The target is an ester cyclase from a Bacteroidota bacterium.

Target sequence: MNKNEELVRNVFKVWETGNTEEIEQYTDSNFMEHTPDPAFKSDKKGIEYVKDLISTYREAFSNLKVDIKQVITNENKAVVYSTFKGKHTGMLNDIPPTNKEVSFDNIDIMEINNGKISGHWGIADNLNLMMQIGVLTEAELHPH

Starting nanobody, numbered sequentially like the target: EVQLVESGGGLVQAGGSLRLSCVASGIGSNVNKMAWYRQPPGNERDWVATIYDDTITSADSVKGRFTVSRDNAKNTLYLQMNSLEPEDTATYYCWDIRGGIWGQGTLVTVSS

In silico complex, binder last:
Amino acid sequence: MNKNEELVRNVFKVWETGNTEEIEQYTDSNFMEHTPDPAFKSDKKGIEYVKDLISTYREAFSNLKVDIKQVITNENKAVVYSTFKGKHTGMLNDIPPTNKEVSFDNIDIMEINNGKISGHWGIADNLNLMMQIGVLTEAELHPH
Amino acid sequence: EVQLVESGGGLVQAGGSLRLSCVASGIGSNVNKMAWYRQPPGNERDWVATIYDDTITSADSVKGRFTVSRDNAKNTLYLQMNSLEPEDTATYYCWDIRGGIWGQGTLVTVSS
């Protein structure tokens, strides 16, 4: 396993453990998030944005697991295809706990400088997530 | 159009009880996937409790004091509030999880 693959796997382990202070050893102090999640409300930047995002997901989903399916690396980037799994037992933005099991896919592109993550782009399958917890069923009944 | 109408709010002394009602009406309406929220004066809405089919969850601040129930025949959601504290003072809203629809609210004032 190359160093960049090991680095990104360690990052996703923090999502499973919730030890958000550990993110600092994997993340550059000038880290930039390029695709902030529009459903996630935070006024924080850099590493603090990442910590806040992890904490928000762990508050929303109990027993959060990250099933890494593919990792593609080069010298300064990693792309991770994963599935997040958990149970919706806490607030997800304005959506109250529904107690539903969830499983939704993610693609994450990470820029790596000097053995640390310096940038992130990401897409989550939020449509599937919202259908699993029952929010989008009403939206599908009113097409335009 | 689904409409939600809350009632049962009022002034009550600390330690007292109230039961709030939320009546859903309109084509396709039901009370299967609902939540209670509250908005204290000058603050944002806070989640209180959820009923999702046969599962009920509650915020820690109200656990053991507030109970959610429903009567499907009347299309009505209930919030039984016991052991009320001044911190429970708020406008209480029901919310339809599936449609994202808010009621107009009912004011609860808990005096010390």
């Amino acid at each position: 396993m190359n160093k960049n693959e090991e680095l990104v796997r360690n990052v996703f382990k923090v999502w499973e453990t919730g030890n958000t202070e550990e993110i600092e050893q994997y993340t550059d102090s000038n880290f930039m998030e390029h695709t902030p999640d529009p459903a996630f409300k935070s006024d924080k930047k850099g590493i603090e944005y990442v910590k806040d995002l992890i904490s928000t997901y762990r508050e929303a989903f109990s027993n959060l697991k990250v099933d890494i399916k593919q990792v593609i690396t080069n010298e300064n980037k990693a792309v991770v295809y994963s599935t997040f799994k958990g149970k919706h037992t806490g607030m997800l933005n304005d959506i109250p706990p529904t107690n539903k099991e969830v499983s939704f896919d993610n693609i994450d592109i990470m820029e790596i400088n000097n053995g640390k993550i310096s940038g992130h782009w990401g897409i989550a399958d939020n449509l599937n997530l919202m259908m699993q917890i029952g929010v989008l069923t009403e939206a599908e009944l009113h097409p335009h | 159009e689904v409409q939600l109408v809350e009632s049962g709010g009022g002034l009550v002394q600390a330690g007292g009880s109230l039961r709030l009602s939320c009546v859903a009406s309109g084509i396709g309406s039901n009370v299967n996937k609902m939540a209670w929220y509250r908005q204290p004066p000058g603050n944002e809405r806070d989640w209180v409790a959820t009923i999702y089919d046969d599962t009920i969850t509650s915020a820690d601040s109200v656990k053991g004091r507030f109970t959610v129930s429903r009567d499907n025949a009347k299309n009505t959601l209930y919030l039984q509030m016991n052991s009320l504290e001044p911190e429970d003072t708020a406008t209480y809203y029901c919310w339809d999880i599936r449609g994202g629809i808010w009621g107009q609210g009912t004011l609860v004032t808990v005096s010390s």

All structures and binding effects here are computed predictions and should not be taken as experimental findings.

We begin with Tyr52Phe, which is predicted to bind worse than the starting design. The change removes a hydroxyl from the binder's CDR2. Neither design is placed confidently on the target, so contacts cannot explain the difference. The start remains our reference, the best design so far.

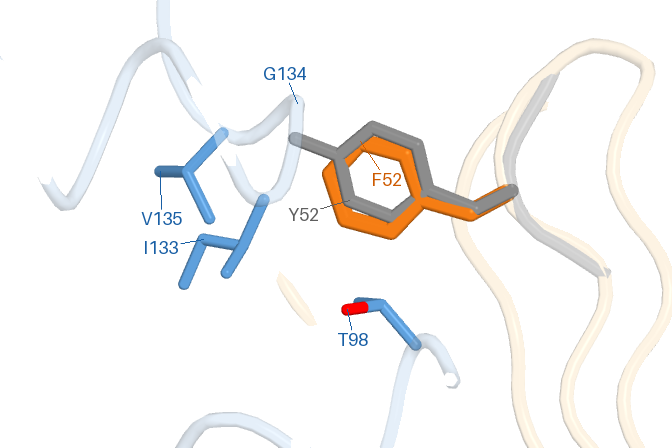
Tyr52Phe, with the old binder laid onto the new pose, shows the old side chain in gray, the new in orange, and target Thr98 and Ile133 to Val135 in blue. The close-ups each come from a single predicted structure, whose polar contacts are dashed; the text counts only contacts that most of the models share.

The Tyr52Val/Asp53Pro variant is expected to show far stronger binding than the reference. A credible pose now appears: binder Val52 rests against target Thr98, and the backbone of binder Pro53 hydrogen-bonds to target Lys100. A smaller side chain and a stiffer loop may help CDR2 settle, though we cannot separate their effects. This becomes the reference.

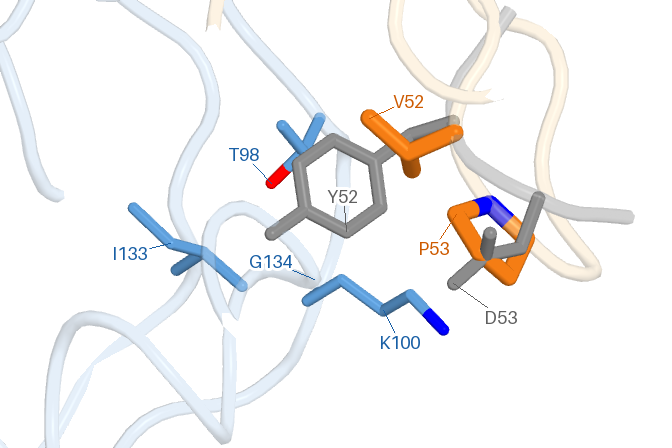
Tyr52Val/Asp53Pro, with the old binder laid onto the new pose, beside target Thr98, Lys100, Ile133 and Gly134.

Versus that reference, Lys33Ile is predicted to be about an equally good binder. In CDR1, lysine lies against target Gly134 and Val135, hydrogen-bonds to the Val135 backbone and forms a salt bridge with target Glu140. Isoleucine gives up the polar links but adds packing on target Pro96. Elsewhere, target Lys100 trades a hydrogen bond with binder Thr55 for a salt bridge with binder Asp54, and binder Ile97 leaves Pro96. Gains and losses seem to cancel, and we keep lysine.

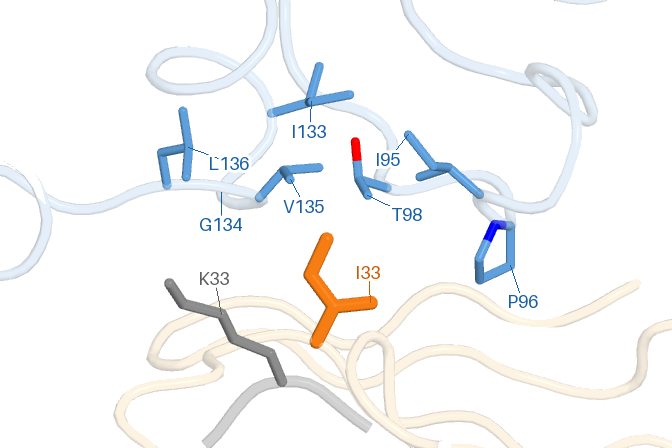
Lys33Ile with target Ile95, Pro96, Thr98 and Ile133 to Leu136.

Predicted binding, given Ala35Phe, drops sharply. This CDR1 alanine only grazes target Pro96, whereas phenylalanine presses against it. Binder Tyr37 also reaches that proline, but CDR3 residues Trp95 and Ile97 lose it, with Ile97 moving to target Ile95. The ring apparently crowds out useful neighbors.

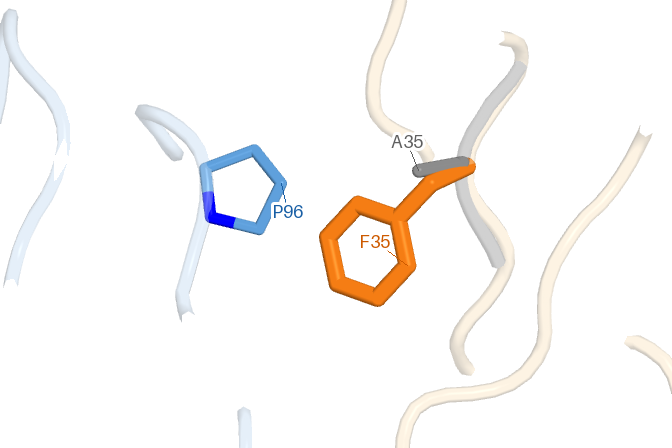
Ala35Phe beside target Pro96.

The binder bearing Pro53Thr/Asp54Ser is modelled to engage the target far less tightly than the reference does. Before, Pro53 made its backbone hydrogen bond to target Lys100, and Asp54 brushed the same lysine. Afterward there is no reliable pose. Lost rigidity or lost negative charge could be responsible.

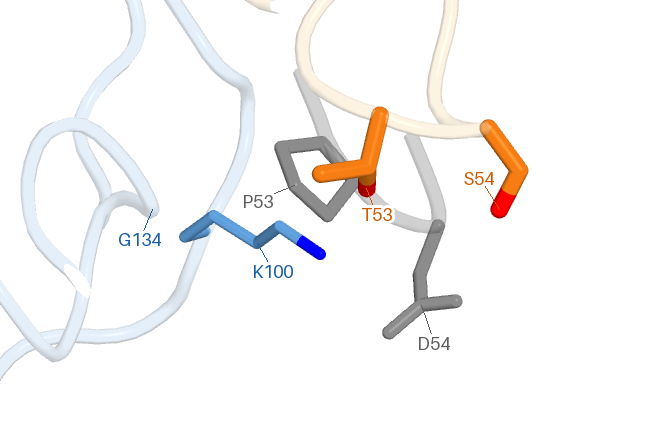
Pro53Thr/Asp54Ser with target Lys100 and Gly134.

Judged against the reference, the Ala35Ser/Thr50Pro variant's predicted hold is much looser, and its placement is uncertain. Thr50, in CDR2, normally sits against target Pro96 and Pro97 and hydrogen-bonds to the Pro97 backbone. Proline cannot donate such a bond, while serine brings a polar group toward Pro96. Either might hurt.

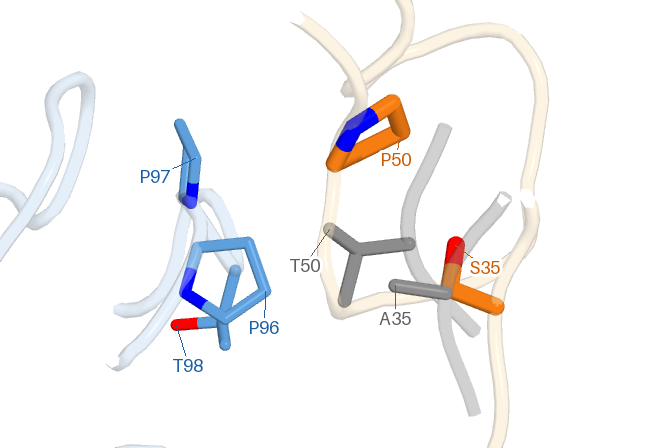
Ala35Ser/Thr50Pro, laid onto the earlier design's pose, near target Pro96, Pro97 and Thr98.

Next comes Lys33Tyr, and the prediction is far worse. Tyrosine still lies on target Gly134 and Val135, but its hydrogen bond goes to the Gly134 backbone, and the Glu140 salt bridge disappears. Binder Thr57 gains target Pro97 as binder Trp95 loses target Pro96. Isoleucine did without the charge at little cost, so I suspect the ring's shape matters.

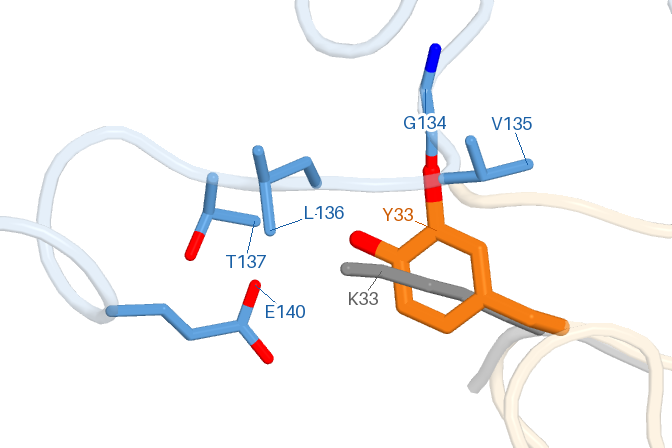
Lys33Tyr with target Gly134 to Thr137 and Glu140.

The Ala35Trp/Pro53Thr variant will presumably, on this prediction, show far weaker binding than the reference. It has no dependable pose. It puts a large ring where alanine skimmed target Pro96 and replaces the proline whose backbone held target Lys100. Both changes echo earlier setbacks, and we cannot divide the blame.

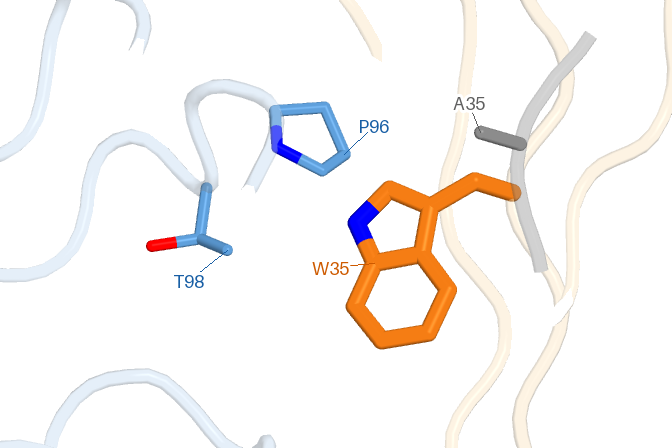
Ala35Trp near target Pro96 and Thr98.

Versus the reference, Pro53Gly/Thr57Leu is predicted to be much the weaker binder. Thr57, also in CDR2, had hydrogen-bonded to the backbone of target Thr98 and leaned on target Asn99. Leucine is bulkier and lacks the hydroxyl, while glycine loosens the loop near target Lys100. The model again finds no convincing placement.

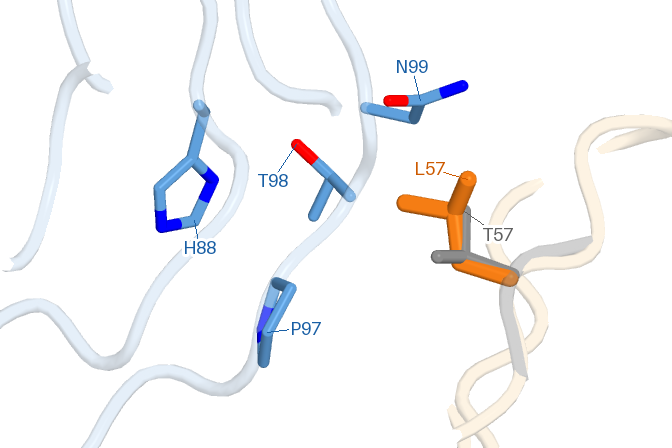
Thr57Leu, with the variant laid onto the earlier design's pose, near target His88 and Pro97 to Asn99.

With Thr57Ser/Ile97Leu, computed binding drops. Serine keeps the contact with target Asn99 but shifts its hydrogen bond from the backbone of target Thr98 to that of Pro97. In CDR3, isoleucine touched both target Pro96 and Val135, whereas leucine reaches only Pro96. Binder Thr50 also stops packing against target Pro97. Thinner packing is a plausible cause.

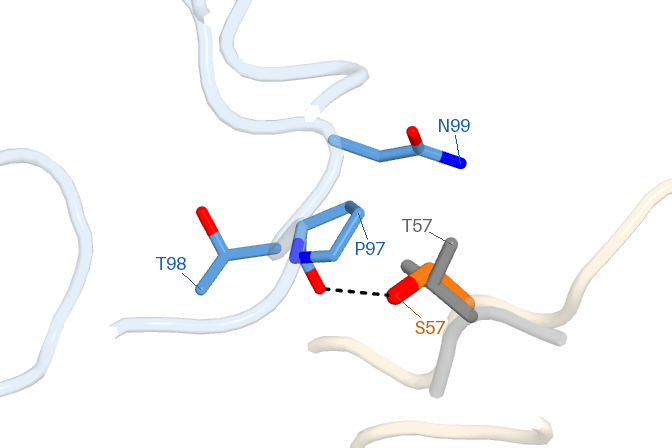
Thr57Ser beside target Pro97, Thr98 and Asn99.

The binder bearing Thr50Tyr is expected to engage the target far less tightly than the reference does. No trustworthy pose survives, and this time a single change is responsible. Threonine combines close packing on target Pro96 and Pro97 with a short reach to the backbone. Tyrosine's hydroxyl sits on a long ring that probably cannot fit there.

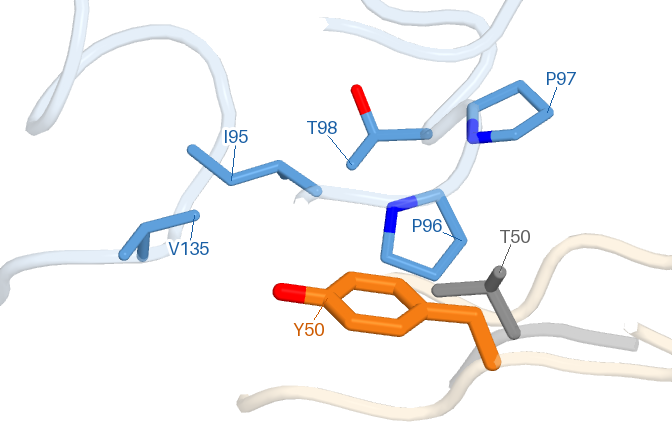
Thr50Tyr with target Ile95 to Thr98 and Val135.

Judged against the reference, the Lys33Arg/Thr57Ala variant's modelled hold is firmer. Arginine keeps the salt bridge to target Glu140, and its broad guanidinium group suits hydrogen bonding to the backbones of both Gly134 and Val135. Alanine gives up threonine's hydrogen bond but nestles against target Thr98 and Asn99. In CDR3, binder Arg98 gains packing and a hydrogen bond at Val135, while Trp95 loses target Pro96. The credit belongs to the pair, which we carry forward.

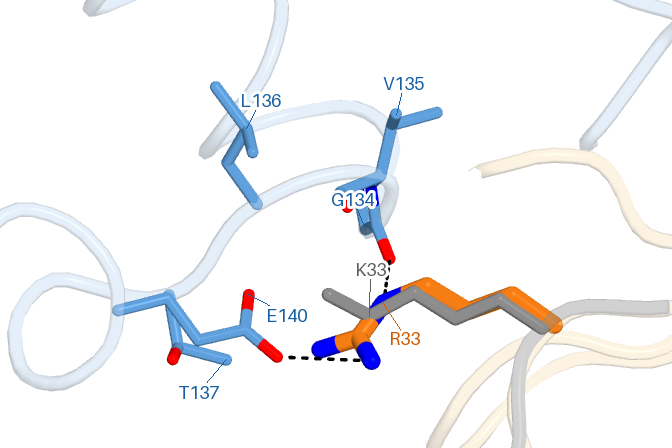
Lys33Arg with target Gly134 to Thr137 and Glu140.

Now take Thr55Ser, which is predicted to bind better. Threonine hydrogen-bonded to target Lys100 and packed against it. Serine retains the packing but bonds to the backbone of target Thr98. Binder Ile56 gains a backbone hydrogen bond to target Asn99, Ala57 reaches target Pro97, and Arg33 swaps its Gly134 hydrogen bond for packing. Removing a methyl group may let CDR2 lie closer. This is our new reference.

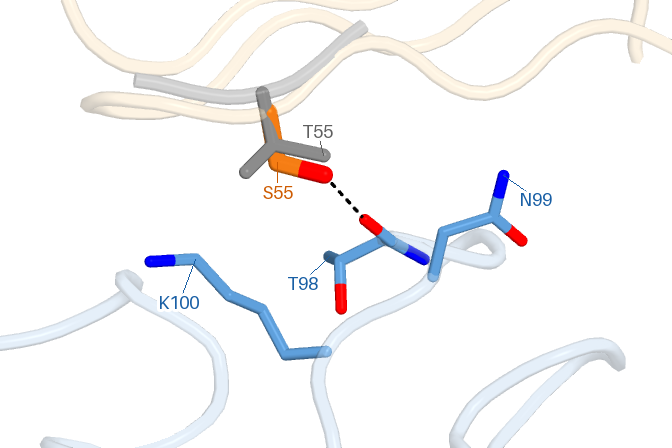
Thr55Ser beside target Thr98, Asn99 and Lys100.

The Arg33Tyr variant is expected to show weaker binding than this reference. Tyrosine touches only target Gly134, surrendering arginine's packing and hydrogen bond at Val135 and its salt bridge to Glu140. Binder Trp95 is also off target Pro96. Once more, the ring seems poorly matched to this loop.

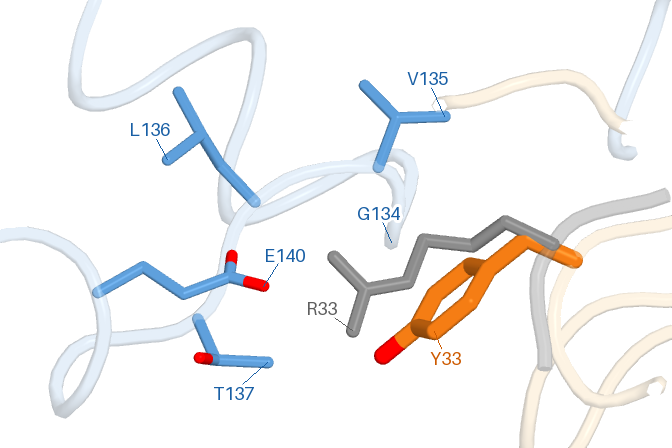
Arg33Tyr with target Gly134 to Thr137 and Glu140.

Versus the reference, Ile56Leu/Ala57Ser is probably the weaker binder, according to the model. Leucine hardly meets target Asn99, where isoleucine had a backbone hydrogen bond. Serine bonds to the target Pro97 backbone but loses alanine's packing along Pro97 to Asn99, and binder Arg33 comes away from target Gly134. The new bond apparently cannot repay those losses.

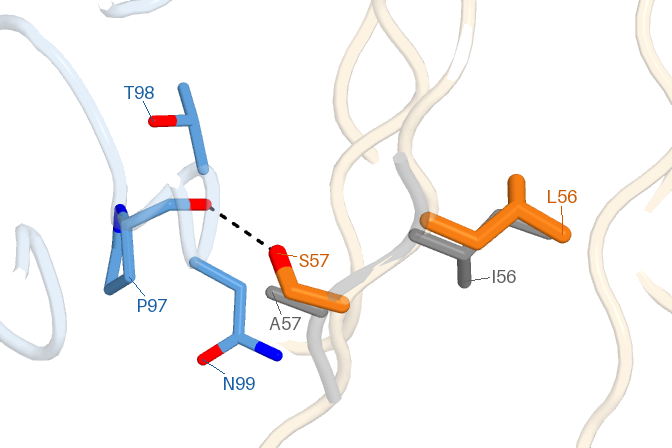
Ile56Leu/Ala57Ser beside target Pro97, Thr98 and Asn99.

The best design overall is therefore Lys33Arg/Tyr52Val/Asp53Pro/Thr55Ser/Thr57Ala, with a confidently modelled interface and far better predicted binding than the start.

Final sequence: EVQLVESGGGLVQAGGSLRLSCVASGIGSNVNRMAWYRQPPGNERDWVATIVPDSIASADSVKGRFTVSRDNAKNTLYLQMNSLEPEDTATYYCWDIRGGIWGQGTLVTVSS

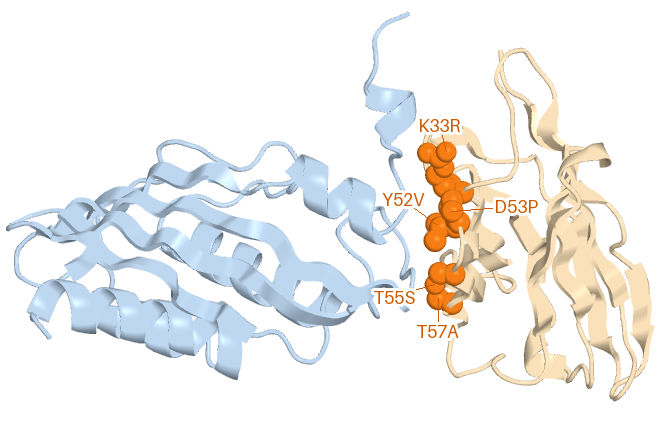
The whole final complex, with the target pale blue, the binder pale orange and side chains that differ from the start as orange spheres.

So what does this target want? Along its loop and strand from Pro96 to Lys100, the predictions favor compact side chains and backbone hydrogen bonds. On the binder, that means Thr50, Val52, Ser55 and Ala57, with Pro53 and Ile56 bonding through their own backbones. The target's prolines take hydrophobic cover from binder Trp47 in the framework and Trp95 and Ile97 in CDR3, with a small Ala35 apparently leaving room.

Around target Val135 and Glu140, the favored design uses long, positive side chains. Binder Arg33 and Arg98 both pack against the valine and pair with the glutamate, although isoleucine roughly matched lysine at position 33.

The predictions argue against aromatic rings at binder positions 33, 35 and 50. They also suggest caution about replacing Pro53, putting serine at 57, or swapping Ile56 or Ile97 for leucine, though each of those was tried only alongside another change.